A phenylalanine juts from a helix of our target, an Abi family protein, with a strip of leucines beside it and arginines along the edge. The starting design, a 66-residue minibinder, covers this surface with two helices joined by a short loop.

Target sequence: MKKTYTIDQQIARLKSNGMAFDDEEKAKEILLDVGYYRLGFYSFPYEIKFPCLEHRDHKLKPGTTFKNVYDLYEFDSRLRRLLLNALDRYRGQYPHKIYYKYIATVY

Starting binder: MTKEELQIKALEYAIQLMKLWPKFSRLMRKGEITKEALEEMEKELDKIDEKFDKDEEEEEEEEEEQ

In silico complex, binder last:
């Protein structure tokens, strides 16, 4: 069951879990762009009960910031984008059949 | 550098990028993520990204010289 929260409600919920914010207006922009639940995946390593999945209370380790969570998201997202770009350049610039044969020989 | 060489290098960059995912996954599983550890990962990614862009610049320069 998915609950709909305003951006202000999302910030308040993150604060109640112990998240610190250096720049709330920037955090609101990021939440609008990325999504509350998508960013929530990257907060899991900072939970006090990590890696326990039972009875998650979402309480965070002391000193956890929104920037900590966003930096993990941004690294993962950038890695995925660069990988896709590299694969697109490999596939899109050669006759598909010729380079599949070459690559299959190497790997 | 030929186009074939650059496309093979694109695959090599993809392989280097794929090797970073196990390192990142281990960082996430430890639950003790330091600023220094993530910065080290970001520097590795920047190095791969910068080299990829530089090889493209060399291809463009060679085409213009011809």
């Amino acid at each position: 069951m998915k609950k709909t929260y305003t951006i202000d409600q999302q910030i308040a919920r993150l604060k109640s879990n112990g998240m610190a914010f250096d720049d709330e207006e920037k955090a609101k922009e990021i939440l609008l762009d990325v999504g509350y639940y998508r960013l929530g995946f990257y907060s899991f390593p900072y939970e006090i009960k990590f890696p326990c999945l039972e009875h998650r209370d979402h309480k965070l380790k002391p000193g956890t910031t929104f920037k900590n969570v966003y930096d993990l998201y941004e690294f993962d997202s950038r890695l995925r984008r660069l990988l896709l770009n590299a694969l697109d350049r490999y596939r899109g610039q050669y006759p598909h059949k010729i380079y599949y044969k070459y690559i299959a020989t190497v790997y | 550098m030929t186009k074939e060489e650059l496309q093979i290098k694109a695959l090599e960059y993809a392989i280097q990028l794929m090797k970073l995912w196990p390192k990142f996954s281990r960082l996430m599983r430890k639950g003790e993520i330091t600023k220094e550890a993530l910065e080290e990962m970001e520097k590795e990614l920047d190095k791969i990204d910068e080299k990829f862009d530089k090889d493209e610049e060399e291809e463009e320069e060679e085409e213009e010289e011809q």

All structures and binding outcomes here come from computer prediction, with nothing measured in the lab. Each mutant is made from the best design so far, called the baseline, and every replacement is in the binder.

## Mutant 1: W21Q and F24Y

Would W21Q with F24Y count as an affinity-maturing change?

Prediction: No, the pair erodes modelled affinity. In the binder's first helix, Trp21 rests against target Leu79, Arg80 and Leu83, whereas glutamine only grazes the leucines. Tyr24 keeps the contacts of Phe24 and adds a hydrogen bond to target Asp76. Even with new polar contacts elsewhere, the design loses ground, and this mutant alone cannot say which replacement is responsible.

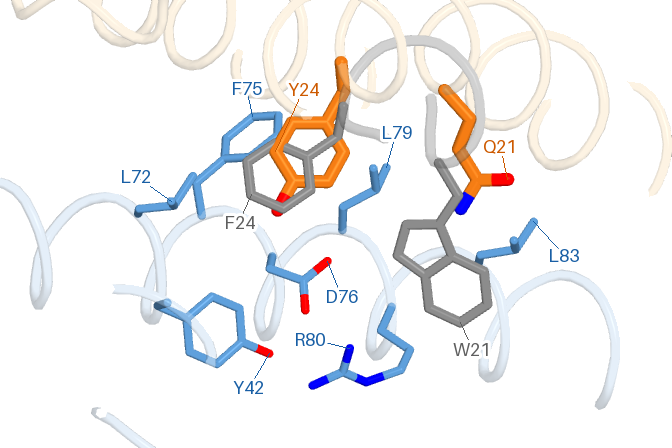
W21Q and F24Y, with old side chains in gray, new ones in orange, and target residues including Phe75, Asp76 and Leu79 in blue. Dashes in these pictures mark polar contacts in a single prediction; the description keeps to bonds found in a majority of the models.

## Mutant 2: R29V and E42L

True or false: with R29V and E42L, the binder no longer binds as well as the baseline?

Prediction: True, it is expected to bind far less well. Binder Arg29 only brushes target Phe50, while Glu42, in the second helix, lies against target Phe75. Both charged residues become hydrophobic, and the mutant has no reliable placement on the target, leaving no new contacts to interpret.

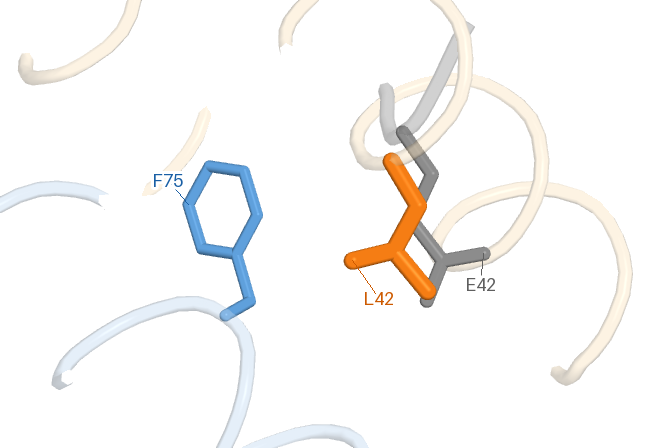
E42L beside target Phe75.

## Mutant 3: W21Q

Is W21Q on its own something I'd regret ordering?

Prediction: No, it improves computed binding and becomes the baseline. Gln21 gives up tryptophan's packing on target Arg80 and Leu83, keeps Leu79 and reaches Val106. Binder Phe24 also gains target Tyr42, perhaps because the helix settles differently without the bulky ring. This points to F24Y as the liability in the first mutant.

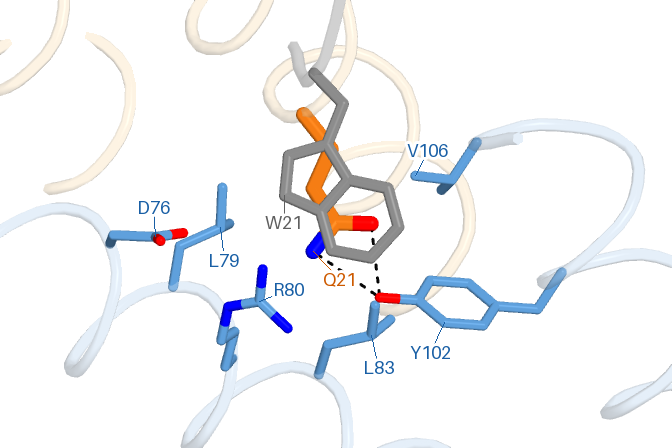
W21Q among target Leu79, Arg80, Leu83 and Val106.

## Mutant 4: G31V

Does G31V push affinity up or down?

Prediction: Down, by a large computed margin. Gly31 sits in the binder's loop, lightly touching target Pro45, Phe50 and Lys61. With valine, no convincing complex emerges. Glycine allows backbone angles that a branched residue resists, so the turn may depend on it.

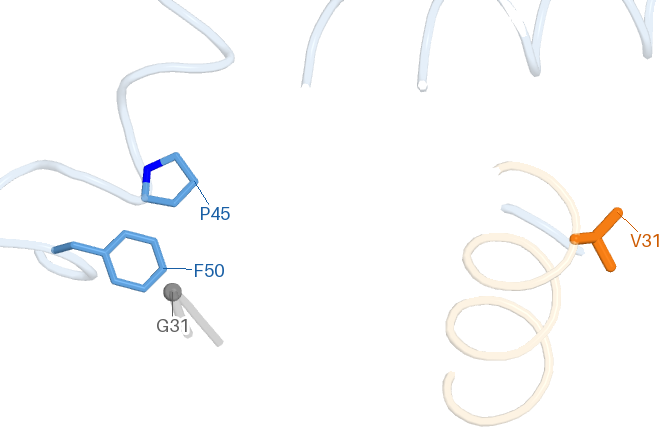
G31V laid onto the earlier design's pose, near target Pro45 and Phe50.

## Mutant 5: Q7R and A10M

Suppose someone swaps in Q7R and A10M. Is that an upgrade for binding?

Prediction: Yes, a modelled upgrade, and both are carried forward. Early in the binder's first helix, Ala10 hardly reaches target Ala86, Arg89 and Tyr90, but the longer, flexible methionine packs against them. Binder Arg7 keeps glutamine's contact with target Tyr90 and adds a hydrogen bond to its backbone, while letting go of target Gln93. A salt bridge from binder Glu59 to target Arg89 is also lost.

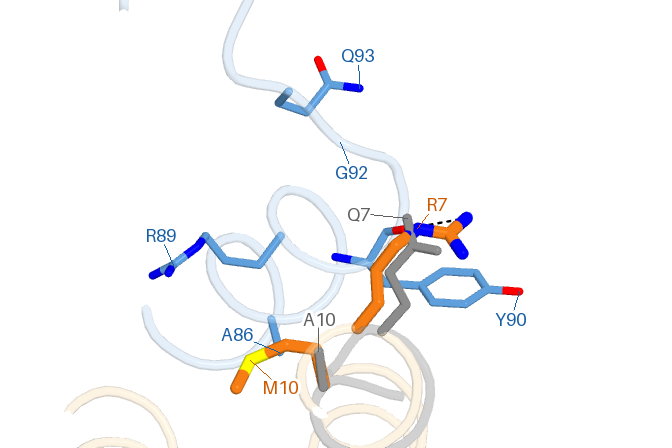
Q7R and A10M with target Ala86, Arg89, Tyr90 and Gln93.

## Mutant 6: R29G and K35P

Would R29G with K35P mature the binder's affinity?

Prediction: No, expected affinity stays flat, and the baseline stands. Binder position 29 skims target Phe50 as either arginine or glycine, and position 35 makes no lasting contact as lysine or proline. Both replacements can disrupt helices, but they may be tolerated here because they lie near helix ends.

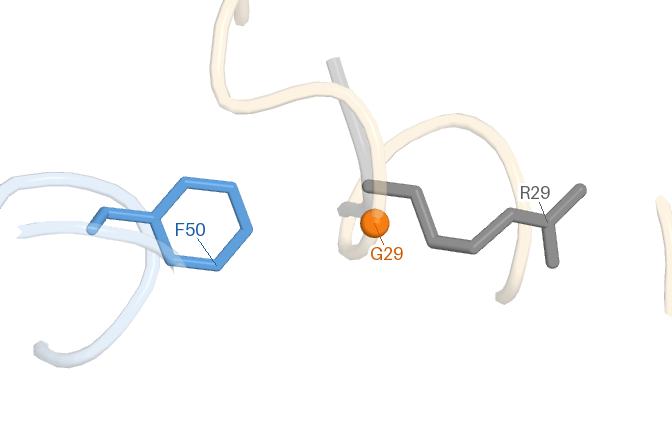
R29G next to target Phe50.

## Mutant 7: M41L and F52Y

True or false: M41L and F52Y leave the binder holding the target less well than the baseline does?

Prediction: False, it binds better in the model, and both join the baseline. In the binder's second helix, Leu41 meets target Phe75 as methionine did, with a less flexible side chain. At binder position 52, packing on target Asn85 and Ala86 gives way to a hydrogen bond with Asn85. From this mutant alone, either could explain the gain.

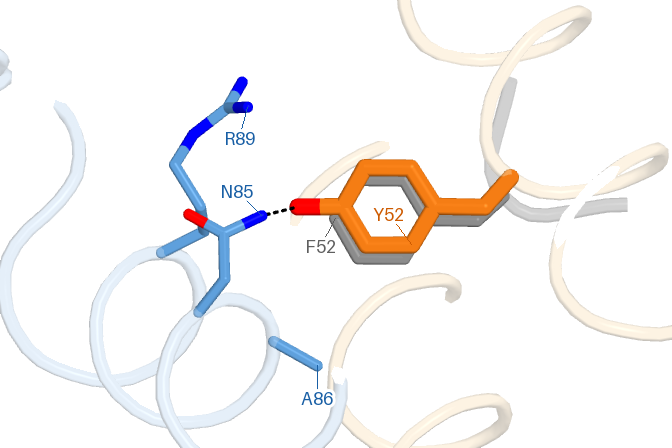
F52Y with target Asn85, Ala86 and Arg89.

## Mutant 8: I33L

Would I regret ordering I33L, binding-wise?

Prediction: Probably, since computed binding gets worse. In the binder's loop, both isoleucine and leucine nestle against target Pro45, Tyr46 and Leu72, so the contacts don't explain the loss. Isoleucine's branching close to the backbone may simply fit this spot better.

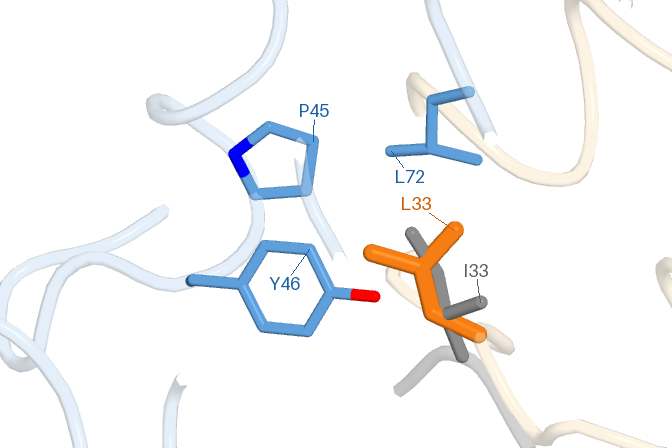
I33L against target Pro45, Tyr46 and Leu72.

## Mutant 9: L20K and Q21R

Which way do L20K and Q21R move affinity?

Prediction: Sharply down in the model. Binder Leu20 leans on target Leu79, and Gln21 lies lightly against target Leu79 and Leu83. The mutant docks differently, with Lys20 finding no steady partner and Arg21 lying on target Phe75. Two positive charges probably suit the leucine strip poorly, though their effects aren't separated.

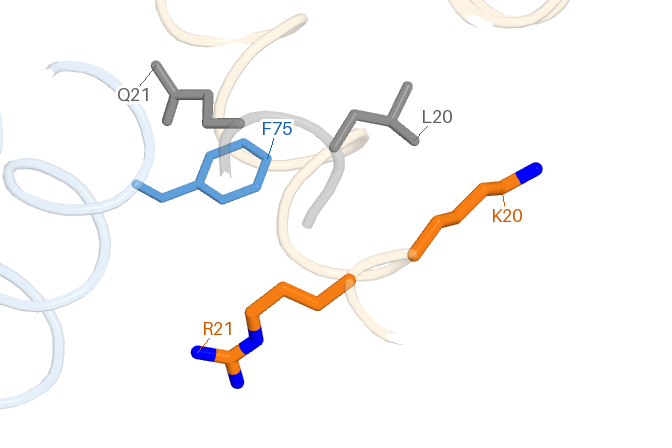
L20K and Q21R near target Phe75, with the old binder laid onto the new pose.

## Mutant 10: F24K

If someone swaps in F24K, does binding get an upgrade?

Prediction: No, a severe downgrade is expected. Binder Phe24 fills the space among target Tyr42, Leu72, Phe75 and Asp76, and with lysine the binder cannot be placed with confidence. Lysine could in principle pair with the aspartate, but this mostly hydrophobic hollow seems to prefer a plain ring, which also fits the F24Y result.

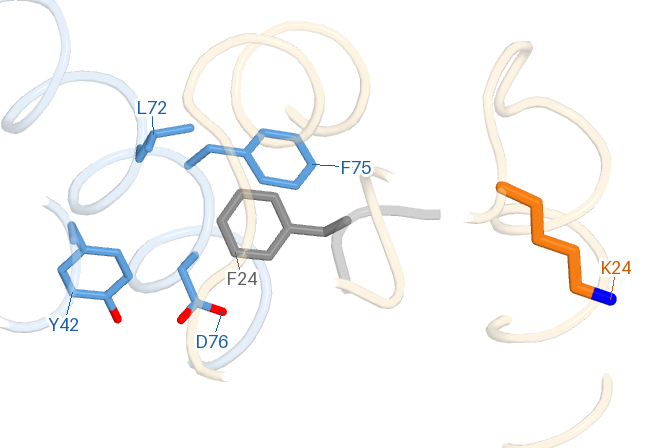
F24K laid onto the earlier design's pose, amid target Tyr42, Leu72, Phe75 and Asp76.

## Mutant 11: L20S and Q21I

Do L20S and Q21I amount to affinity maturation?

Prediction: No, they erode computed affinity. Binder Ser20 still touches target Leu79, and Ile21 only grazes target Leu79 and Leu83, just as glutamine does. Binder Phe24, however, loses target Tyr42. That loss, or the smaller hydrophobic surface of serine, may account for the decline.

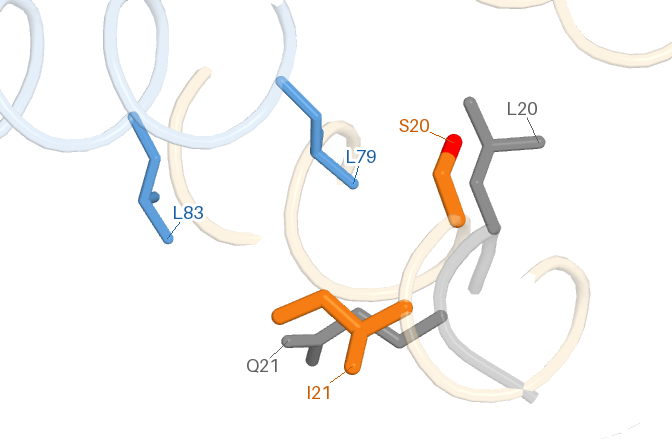
L20S and Q21I beside target Leu79 and Leu83.

## Mutant 12: L27Y

True or false: with L27Y, binding falls short of the baseline?

Prediction: True, modelled binding falls far short. Leu27, late in the binder's first helix, has only glancing contact with target Leu72, and tyrosine keeps no steady contact at all. Meanwhile binder Gly31 loses its backbone hydrogen bond to target Lys61, and binder Ile33 leaves target Pro45 and Tyr46. The larger ring plausibly pushes the loop out of place.

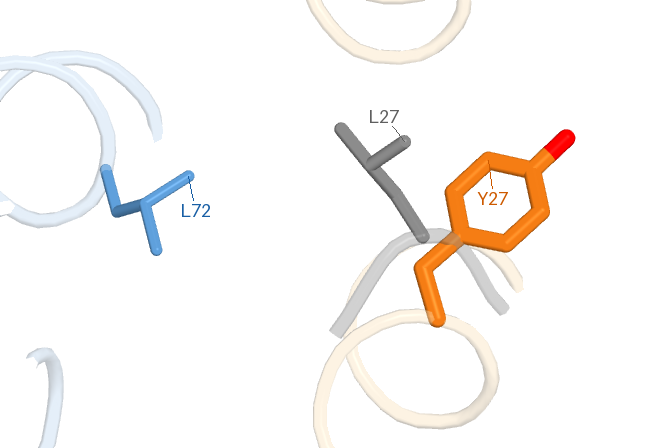
L27Y near target Leu72.

## Mutant 13: Y52F

Is the reversion Y52F an order I'd regret?

Prediction: Not really, as expected binding is about unchanged, and the baseline keeps Tyr52. Phenylalanine trades the hydrogen bond to target Asn85 for packing on target Ala86. The hydroxyl therefore looks dispensable, which suggests that M41L supplies the gain in the seventh mutant.

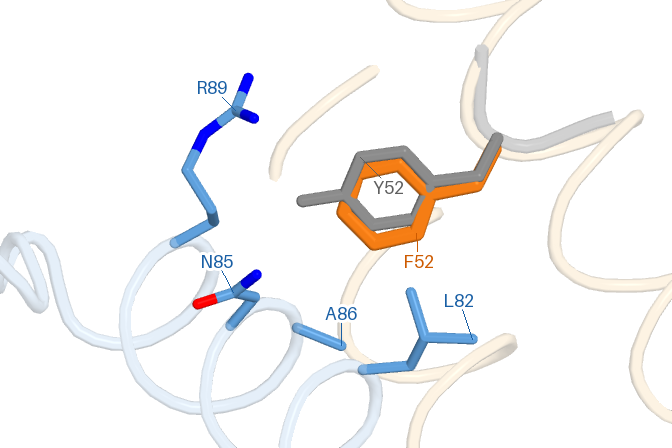
Y52F with target Leu82, Asn85, Ala86 and Arg89.

## Mutant 14: L27S and D49E

Do L27S and D49E send affinity up or down?

Prediction: Far down, as computed. In the baseline, binder Asp49 forms a salt bridge with target Arg78 and touches target Leu82. The mutant adopts another pose: its Glu49 pairs with target Lys101, and its position 27 moves from the edge of target Leu72 to Leu82. Either replacement could drive the shift, although position 27 has already looked sensitive.

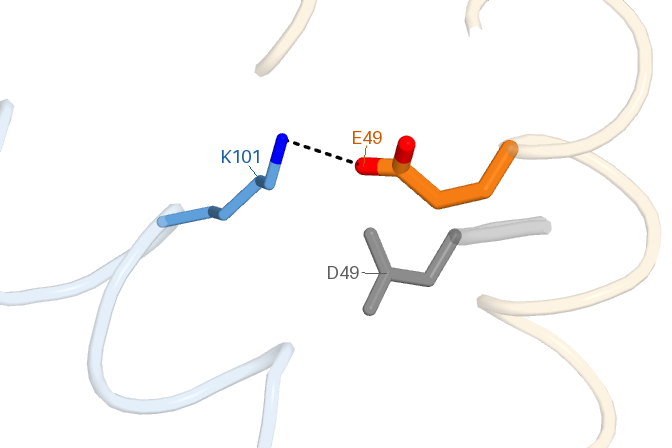
D49E and target Lys101, with the old binder laid onto the new pose.

## Mutant 15: E59L and E60D

Suppose E59L and E60D go in. Would that upgrade binding?

Prediction: No, the modelled result is more of a wash, and neither is kept. The original glutamates, in the binder's acidic end, have no stable target partner. Leu59 now packs against target Arg89, binder Asp60 and Glu63 form salt bridges to it, and binder Met18 reaches target Tyr102. Salt bridges exposed to water often add little, which may be the case here.

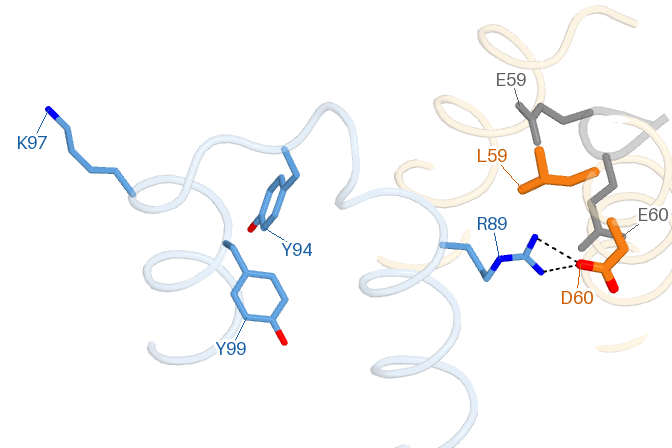
E59L and E60D with target Arg89, Tyr94, Lys97 and Tyr99.

## Mutant 16: M10A

Would the reversion M10A be considered affinity-maturing?

Prediction: No, it erodes expected affinity, so Met10 stays. Alanine still meets target Arg89 and Tyr90 but no longer packs against Ala86. This supports a role for methionine's reach in the fifth mutant's gain, while the contribution of Q7R remains uncertain.

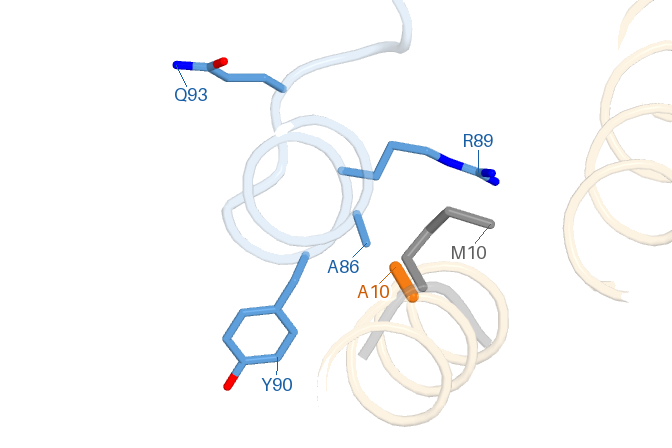
M10A beside target Ala86, Arg89, Tyr90 and Gln93.

## What this target wants

The best design is the seventh mutant, which carries Q7R, A10M, W21Q, M41L and F52Y. It is predicted to bind far better than the starting design, with a confidently modelled interface.

Final binder: MTKEELRIKMLEYAIQLMKLQPKFSRLMRKGEITKEALEELEKELDKIDEKYDKDEEEEEEEEEEQ

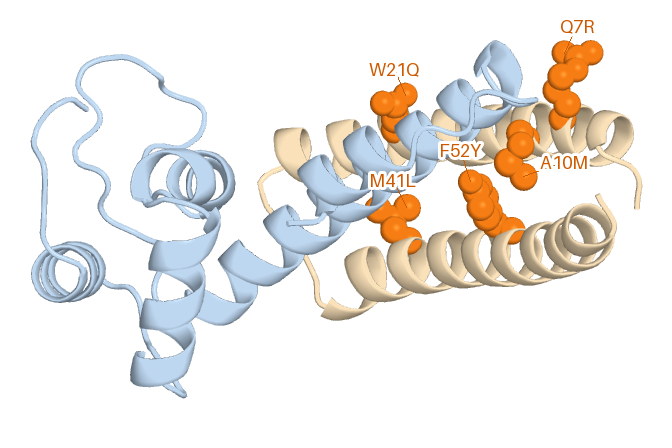
The whole final complex, with the target in pale blue, the binder in pale orange, and side chains that differ from the start as orange spheres.

The predictions favor a continuous hydrophobic face around target Phe75. Binder Phe24, Leu38, Leu41 and Leu45 surround that ring, with phenylalanine preferred at 24 and apparently leucine at 41. Binder Ala14, Leu17, Met18 and Leu20 follow the target's leucine strip, and the long side chain of Met10 extends the cover to target Ala86 and Tyr90. At binder position 21, glutamine fares better than tryptophan.

Around the binder's loop, they favor keeping Leu27, Gly31 and Ile33, alongside Met28, which lies against target Phe41 and Tyr42. On the flank, the binder's acidic Asp46 and Asp49 pair with target Arg78, and its Glu56 with target Arg89. Binder position 52 accepts phenylalanine or tyrosine.

The predictions argue against positive charges in the middle of the hydrophobic face and extra bulk in or beside the loop. They also give little reason to chase extra polar contacts, since neither a hydrogen bond to target Asn85 nor more salt bridges to target Arg89 noticeably improves computed binding.